The target was a DUF1918 domain-containing protein from Streptomyces.

Target sequence: MTRSSMLHREHRWLGREVEDTATGRRGTLRAIAPDGDKPRPVAWLIPTGGGTEWTTDPASLANPAPLTPDTPPAS

Starting antibody Fv, with heavy and light chains each numbered sequentially: VH: EVQLVQSGAEVKKPGSSVKVSCKASGYTFTDYSMHWVRQAPGQGLEWIGEIEPEDGGTNYNQKFKDRATLTVDKSTSTAYMELSSLRSEDTAVYYCARKEFHRPKKAGFDIWGQGTLVTVSS VL: DIQMTQSPSSVSASVGDRVTITCKASQGIYGGLAWYQQKPGKSPKLLIYATNKLASGVPSRFSDSGSGTDFTLTISSLQPEDFATYFCQQNFFLPDTFGGGTKVEIK

Backbone model:
Amino acid sequence: MTRSSMLHREHRWLGREVEDTATGRRGTLRAIAPDGDKPRPVAWLIPTGGGTEWTTDPASLANPAPLTPDTPPAS
Amino acid sequence: EVQLVQSGAEVKKPGSSVKVSCKASGYTFTDYSMHWVRQAPGQGLEWIGEIEPEDGGTNYNQKFKDRATLTVDKSTSTAYMELSSLRSEDTAVYYCARKEFHRPKKAGFDIWGQGTLVTVSS
Amino acid sequence: DIQMTQSPSSVSASVGDRVTITCKASQGIYGGLAWYQQKPGKSPKLLIYATNKLASGVPSRFSDSGSGTDFTLTISSLQPEDFATYFCQQNFFLPDTFGGGTKVEIK
Repeated sequence: MTRSSMLHREHRWLGREVEDTATGRRGTLRAIAPDGDKPRPVAWLIPTGGGTEWTTDPASLANPAPLTPDTPPAS
Repeated sequence: EVQLVQSGAEVKKPGSSVKVSCKASGYTFTDYSMHWVRQAPGQGLEWIGEIEPEDGGTNYNQKFKDRATLTVDKSTSTAYMELSSLRSEDTAVYYCARKEFHRPKKAGFDIWGQGTLVTVSS
Repeated sequence: DIQMTQSPSSVSASVGDRVTITCKASQGIYGGLAWYQQKPGKSPKLLIYATNKLASGVPSRFSDSGSGTDFTLTISSLQPEDFATYFCQQNFFLPDTFGGGTKVEIK
């Protein structure tokens, strides 16, 4: 059993839509985690609008979408 | 000229709270995240947290999560850090610092405030 | 938390010397590293970020190298104004963490 602290590194953009500058695609950053036999953990991205998850170098992540609340704060 | 100007030094009793201000000028406030870092006397640097001014999104060092509150006032280009339940070990210089957070380049803290000494004593 | 182990803790050197400071991360940080200079009584000043990107106004005698977990700051020809403490920082993973610092003393 793999401990969650070993599989999930806290990235400030986890759960946010970001750009993968290596491919020009945008997706939601799900995790920084191992991908099979690759030597270092990679960024796992879920495509905006659905489709197959892909991986990229974590250093390629950029341009996070703003964190916008569903409803403006009540005055 | 890009500046971050912090409020003045404070002397506080244990158990109280402090709120430090950091007024930004010379740049578009919402283009940079604002970070808070402290340095106890003779010690290294410790990151407290960050706030994105456009949407108010925050990340905290878990060490401070229950006691630190980061806010911004976009109309005055001012960031605030409040630290509650103060203890003597909270005596430090508190810095605000900005960071560009968009790619294509990774960034560092390129502009720092002058620091605010907070002394916690009986 | 990612530990940043910085060495040496201090160094004494003469004007004109090459000074090398190392910083080791407890795990890979994907180039999310910065170097700061701090003089007594002053706030830190950014020197280098993201490997080999000099901050505005920083002299070219400052450079860095490294990848993965091992990083080096080099001052190619030490000047009197370089007397300071130097810190590395990883800023890729939360929380941001700093090295313990290296005090550079001019003989």

All structures, and every gain, loss or preservation of binding, were computed rather than measured.

The first variant carried heavy E52D, in CDR-H2, and its predicted affinity went down. The original glutamate formed a salt bridge with target R16. Aspartate kept the charge on a shorter side chain, but the variant could not be placed reliably on the target, so the contacts offered no explanation. The starting sequence remained the working design.

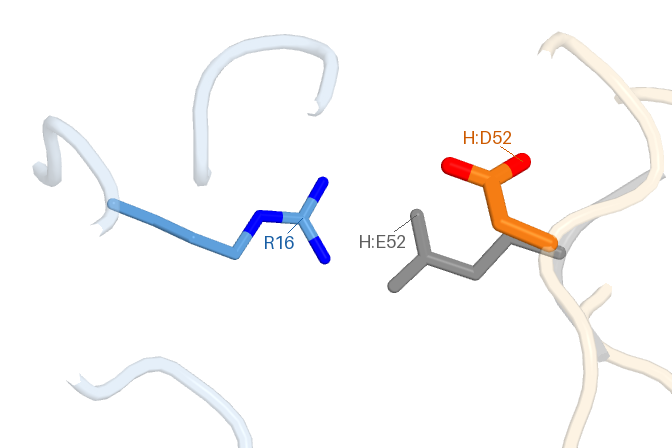
Heavy E52D beside target R16, with the old side chain in gray, the new one in orange and the target in blue. Here and below, any dashes link polar atoms that lie close in one sampled model; the discussion ignores those that don't recur across predictions.

The variant with light F92Y and L94H, set against the working design, was predicted to be a far weaker binder. In CDR-L3, light F92 had rested against target H11 and P58, while light L94 lay against target E10 and R12 and shared a backbone hydrogen bond with E10. Both replacements added polarity, which may have suited this packing poorly, but no dependable complex emerged and their effects could not be separated.

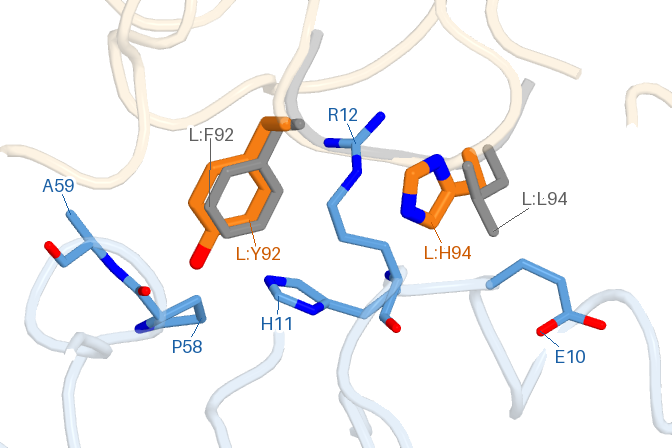
Light F92Y and L94H, laid onto the earlier design's pose, with target E10, H11, R12, P58 and A59.

With heavy E52L, the binder was predicted to grip the target better. Leucine gave up the salt bridge and only grazed target R16. Heavy D55 now paired with that arginine, and both heavy E54 and D55 settled against target P66. Removing one acid from a cluster of them may have let the others sit more favorably. This variant became the working design.

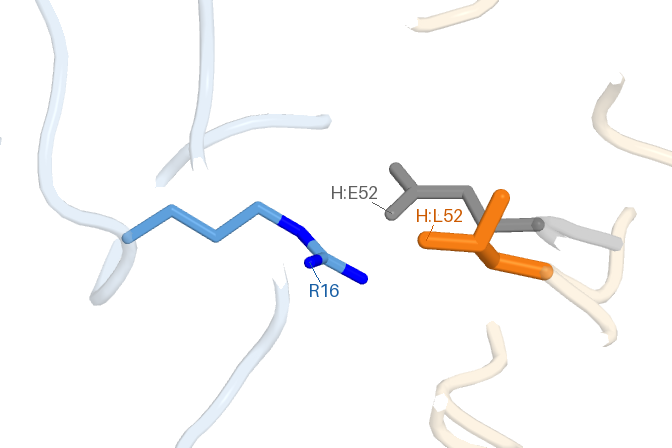
Heavy E52L beside target R16.

Predicted affinity went up for the variant combining heavy K99M and R103S, in CDR-H3. Heavy K99 had held a positive charge close to target R12, whereas the neutral methionine packed against that arginine. Heavy R103 had made no lasting contact, and serine only brushed target W13. Relief of charge repulsion was a plausible reason, although neither replacement was tested alone. Both were carried forward.

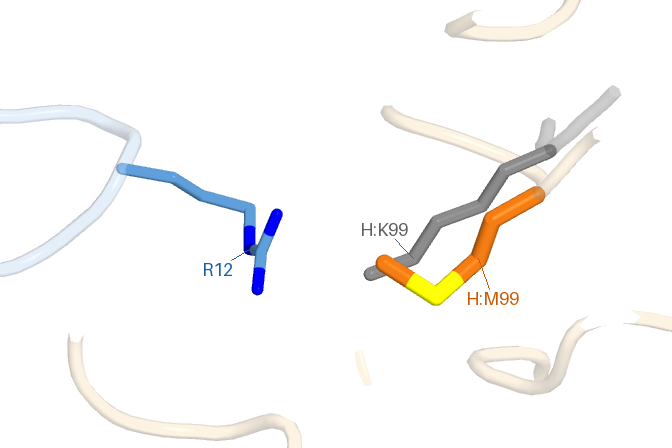
Heavy K99M beside target R12.

Compared with this working design, the variant with heavy H102T and light D96L was a weaker binder in the prediction. Threonine packed against target P64, where histidine had only skimmed N63 and P64. Leucine, however, abolished the salt bridge from light D96 to target R12. The backbone hydrogen bond from light N91 to that arginine also disappeared, though heavy S33 gained a hydrogen bond to it. The losses around target R12 probably outweighed the gains.

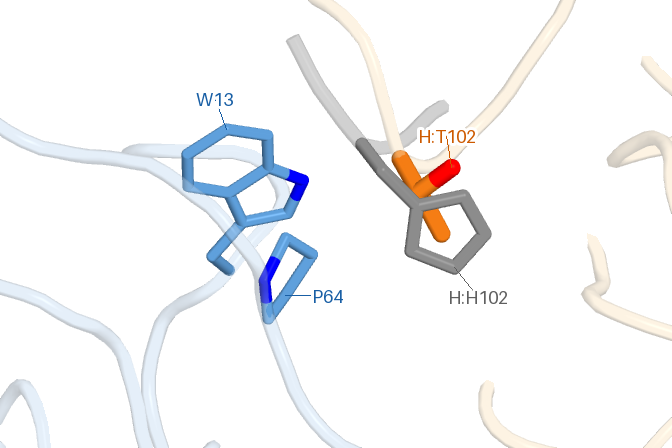
Heavy H102T with target W13 and P64.

With light L94D alone, the modelled grip was far worse. Aspartate kept the backbone hydrogen bond and packing with target E10, but lost the leucine's contacts with target H11 and R12. That arginine also lost its packing with heavy E50, its hydrogen bond to light N91 and its salt bridge with light D96. The leucine thus seemed to help seat target R12 among its partners, a job that another negative charge could not do.

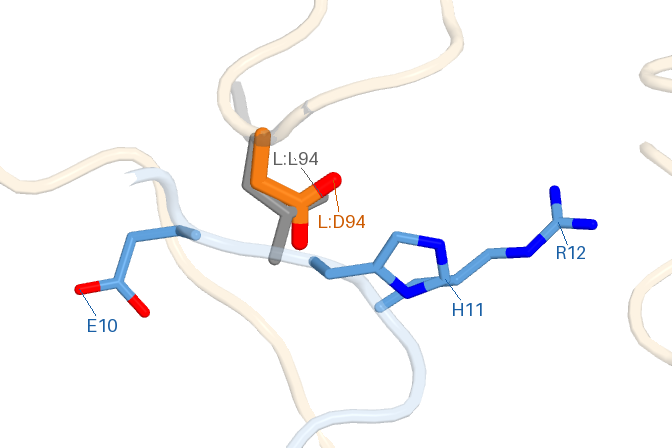
Light L94D with target E10, H11 and R12.

Predicted affinity fell sharply for the variant with heavy F101Y and light L94A. In the working design, heavy F101 lay against target R12, W13, R16 and P64, and its backbone hydrogen bonded to W13. Tyrosine retained only the P64 contact. Alanine at light 94 scarcely reached target E10 and R12. Both sites lost packing, perhaps through an awkward hydroxyl at one and too little bulk at the other, so either could have driven the drop.

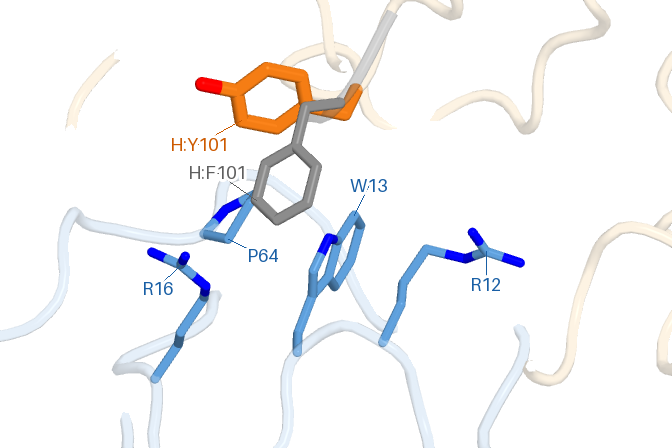
Heavy F101Y with target R12, W13, R16 and P64.

The variant with heavy D55M and light D96Y was computed to be a much weaker binder than the working design. Heavy D55 had formed a salt bridge with target R16, packed against P66 and L67, and hydrogen bonded to the L67 backbone. Light D96 had paired with target R12. Depriving both arginines of an acidic partner was a likely cause, though there was no trustworthy structure to confirm it.

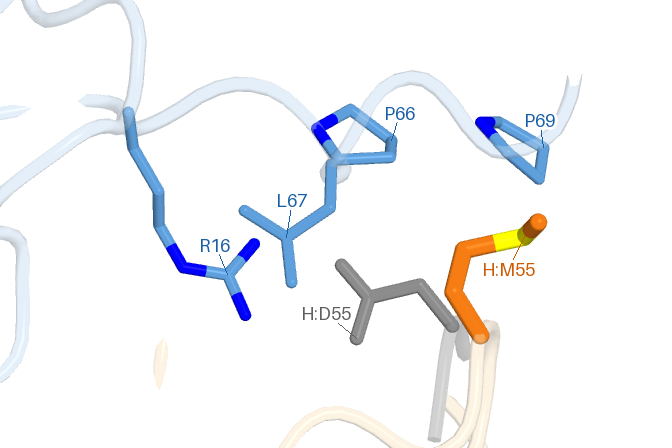
Heavy D55M, laid onto the earlier design's pose, with target R16, P66, L67 and P69.

With heavy E54I, the binder was expected to grip the target about as well as before. Glutamate and isoleucine both rested against target P66. This suggested that the contact with the proline ring depended little on charge, since either side chain could supply a carbon surface. The working design kept its glutamate.

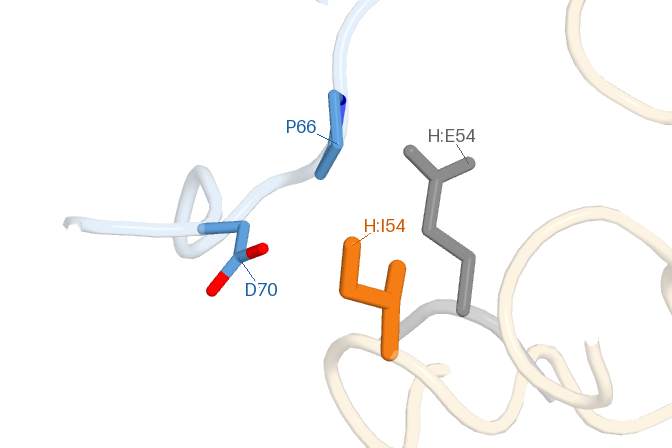
Heavy E54I with target P66 and D70.

For the variant with heavy H102R and light D96L, predicted affinity went down. Arginine packed against target P64, as threonine had. Target R12 again lost its salt bridge to light 96 and its hydrogen bond to light N91, while gaining hydrogen bonds to heavy S33 and the backbone of heavy E100. The same outcome with different residues at heavy 102 cast suspicion on the shared light D96L, without isolating it.

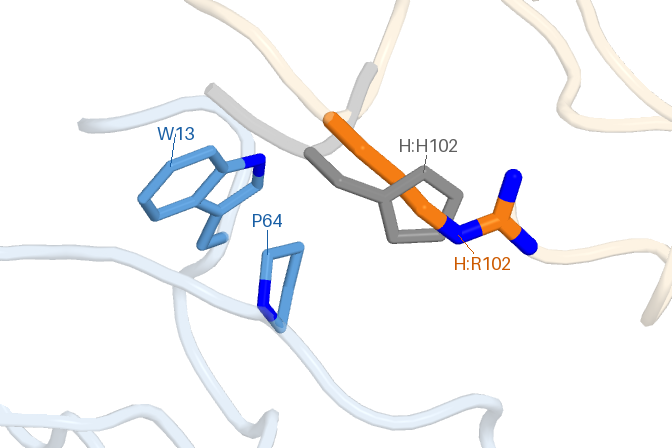
Heavy H102R with target W13 and P64.

The variant with heavy E50W and light L94Y, set against the working design, was a far weaker predicted binder. Heavy E50, in CDR-H2, had both packed against target R12 and formed a salt bridge with it, and light L94 had touched the same residue. The variant yielded no reliable binding arrangement. Large aromatic rings may have crowded the arginine just as it lost a countercharge.

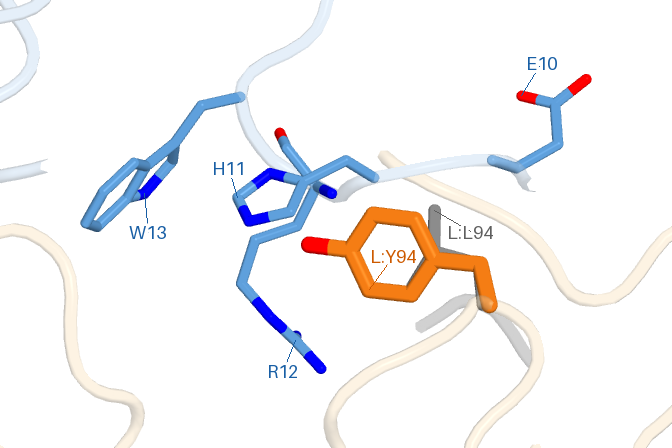
Light L94Y, laid onto the earlier design's pose, with target E10, H11, R12 and W13.

With heavy K106I and light N91D, the predicted grip improved. Heavy K106, in CDR-H3, had made no persistent contact, but isoleucine packed against target R12 and W13. Light D91 preserved the backbone hydrogen bond to target R12. Elsewhere, heavy F101 and H102 reached target P66, and heavy S103 formed a hydrogen bond with target N63, backbone to backbone. Added nonpolar packing and a more negative setting for the arginine could each have helped. Both replacements entered the working design.

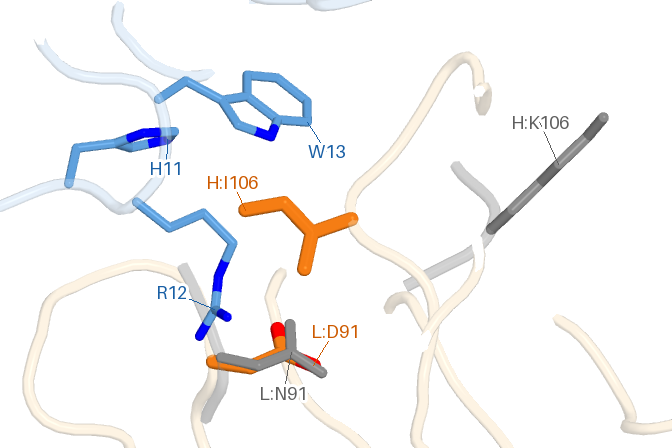
Heavy K106I and light N91D with target H11, R12 and W13, the old binder laid onto the new pose.

Predicted affinity for the heavy F101T variant dropped steeply. The phenylalanine had by now spread across target R16, P64, A65 and P66, whereas threonine made only glancing contact with N63 and P64. Heavy H102 also lost its packing against target P66. A small polar side chain apparently could not cover this proline-rich surface as the flat ring had.

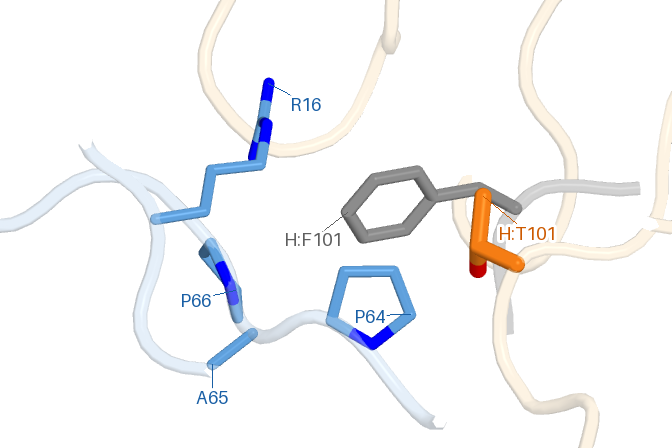
Heavy F101T with target R16, P64, A65 and P66.

Relative to the working design, the variant with heavy F101Y and light F93P was modelled as a weaker binder. Tyrosine again kept only target P64, and proline kept target R9 but lost I32. The binder shifted on the target, losing the contacts of heavy H102 with target P66, heavy S103 with target N63 and heavy I106 with target R12. New ones joined heavy N59 to target R12, heavy H102 to the target N63 backbone and light F92 to target E10. These apparently did not compensate, and neither replacement could be blamed alone.

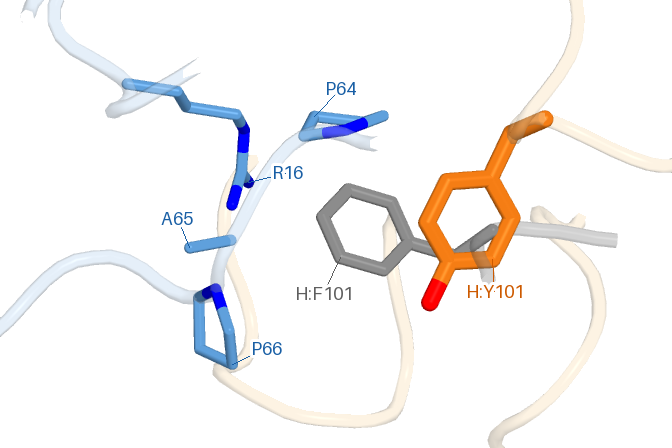
Heavy F101Y with target R16, P64, A65 and P66.

With heavy L52D, the binder was predicted to grip the target worse. Aspartate formed a salt bridge with target R16, which leucine had hardly touched. Heavy H102 gained a hydrogen bond to the target P64 backbone, while heavy F101 lost target P66. Both acids had now fared worse than leucine here, perhaps because burying a charge near heavy E54 and D55 cost more than the salt bridge returned.

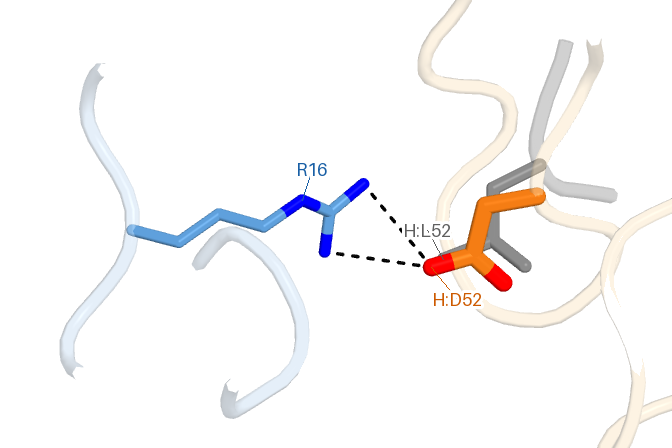
Heavy L52D beside target R16.

Computed affinity fell greatly for the variant with heavy M99W and light D91Y. Tryptophan still packed against target R12, and tyrosine kept the backbone hydrogen bond to it. The losses lay elsewhere, as heavy F101 parted from target P66, heavy S103 from its bond with target N63, and heavy I106 from target R12. The added bulk may have displaced CDR-H3, and removing the negative charge at light 91 may also have contributed.

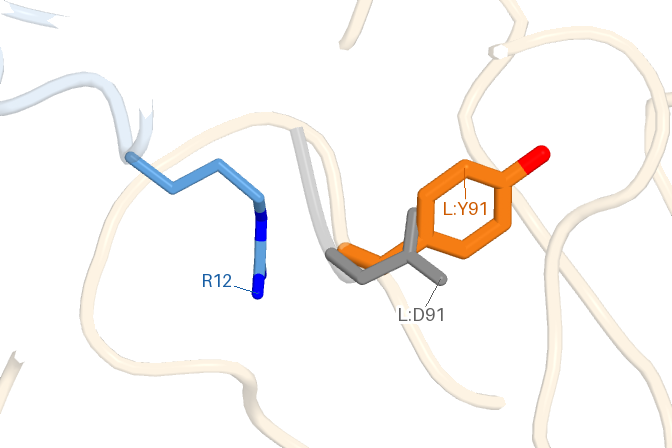
Light D91Y beside target R12.

The heavy F101L variant was predicted to be a much weaker binder than the working design. Leucine touched target W13 and P64 and made a backbone hydrogen bond with N63, but gave up R16, A65 and P66. Heavy D55 and H102 lost packing against target L67 and P66, respectively, and heavy S103 lost its bond to target N63. Heavy L52, H102 and P104 gained contacts with target R16, N63 and T21, in that order. Hydrophobicity alone seemed insufficient, pointing to a need for the ring's shape.

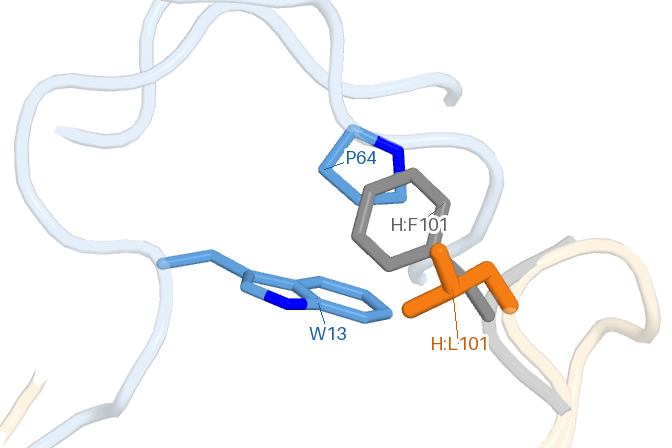
Heavy F101L with target W13 and P64, the old binder laid onto the new pose.

With heavy E50R and light Y30Q, the expected grip was far worse. The first replacement reversed the charge of a salt bridge partner of target R12. The second removed a CDR-L1 ring that had lain against target R40, P58 and A59. Repulsion and lost packing were both plausible causes, but the complex was too uncertain to show either.

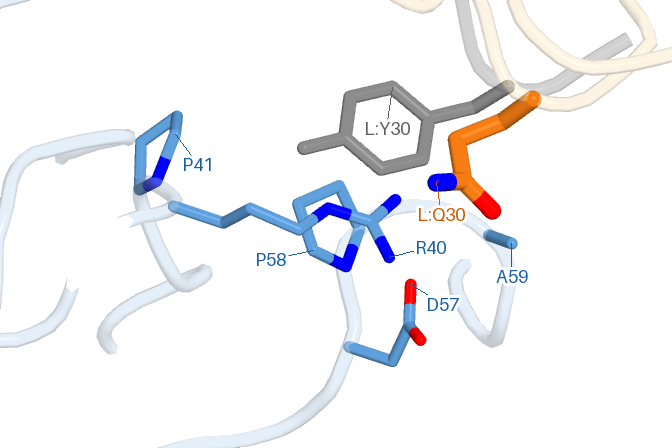
Light Y30Q, laid onto the earlier design's pose, with target R40, P41, D57, P58 and A59.

The best design of the series carried heavy E52L, K99M, R103S and K106I, together with light N91D. It was predicted to bind far better than the start, and its interface was modelled with confidence.

Final sequence: VH: EVQLVQSGAEVKKPGSSVKVSCKASGYTFTDYSMHWVRQAPGQGLEWIGEILPEDGGTNYNQKFKDRATLTVDKSTSTAYMELSSLRSEDTAVYYCARMEFHSPKIAGFDIWGQGTLVTVSS VL: DIQMTQSPSSVSASVGDRVTITCKASQGIYGGLAWYQQKPGKSPKLLIYATNKLASGVPSRFSDSGSGTDFTLTISSLQPEDFATYFCQQDFFLPDTFGGGTKVEIK

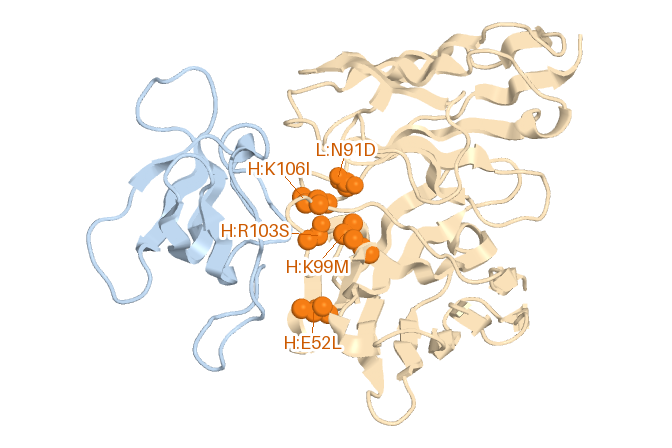
The whole final complex, with the target in pale blue, the binder in pale orange and the side chains that differ from the start as orange spheres.

The predictions favored a binder that surrounded target R12 with both acids and nonpolar side chains. Heavy E50 and light D96 supplied salt bridges, light D91 supplied a backbone hydrogen bond, and heavy M99, heavy I106 and light L94 supplied packing. The evidence was most direct for light L94, since the others were changed only in pairs.

Along target R16 and P64 to L67, the predictions favored phenylalanine at heavy 101 and leucine at heavy 52, with aspartate at heavy 55 providing the salt bridge. Heavy 54 accepted either glutamate or isoleucine. The aromatic rings of light Y30, F92 and F93 covered the target surface around R9, H11, I32, R40 and P58, and appeared worth keeping, although none was replaced alone.

The less favored designs put positive charge or extra aromatic bulk beside target R12, removed its acidic partners, placed an acid at heavy 52, or replaced light L94 or heavy F101, even with a related side chain.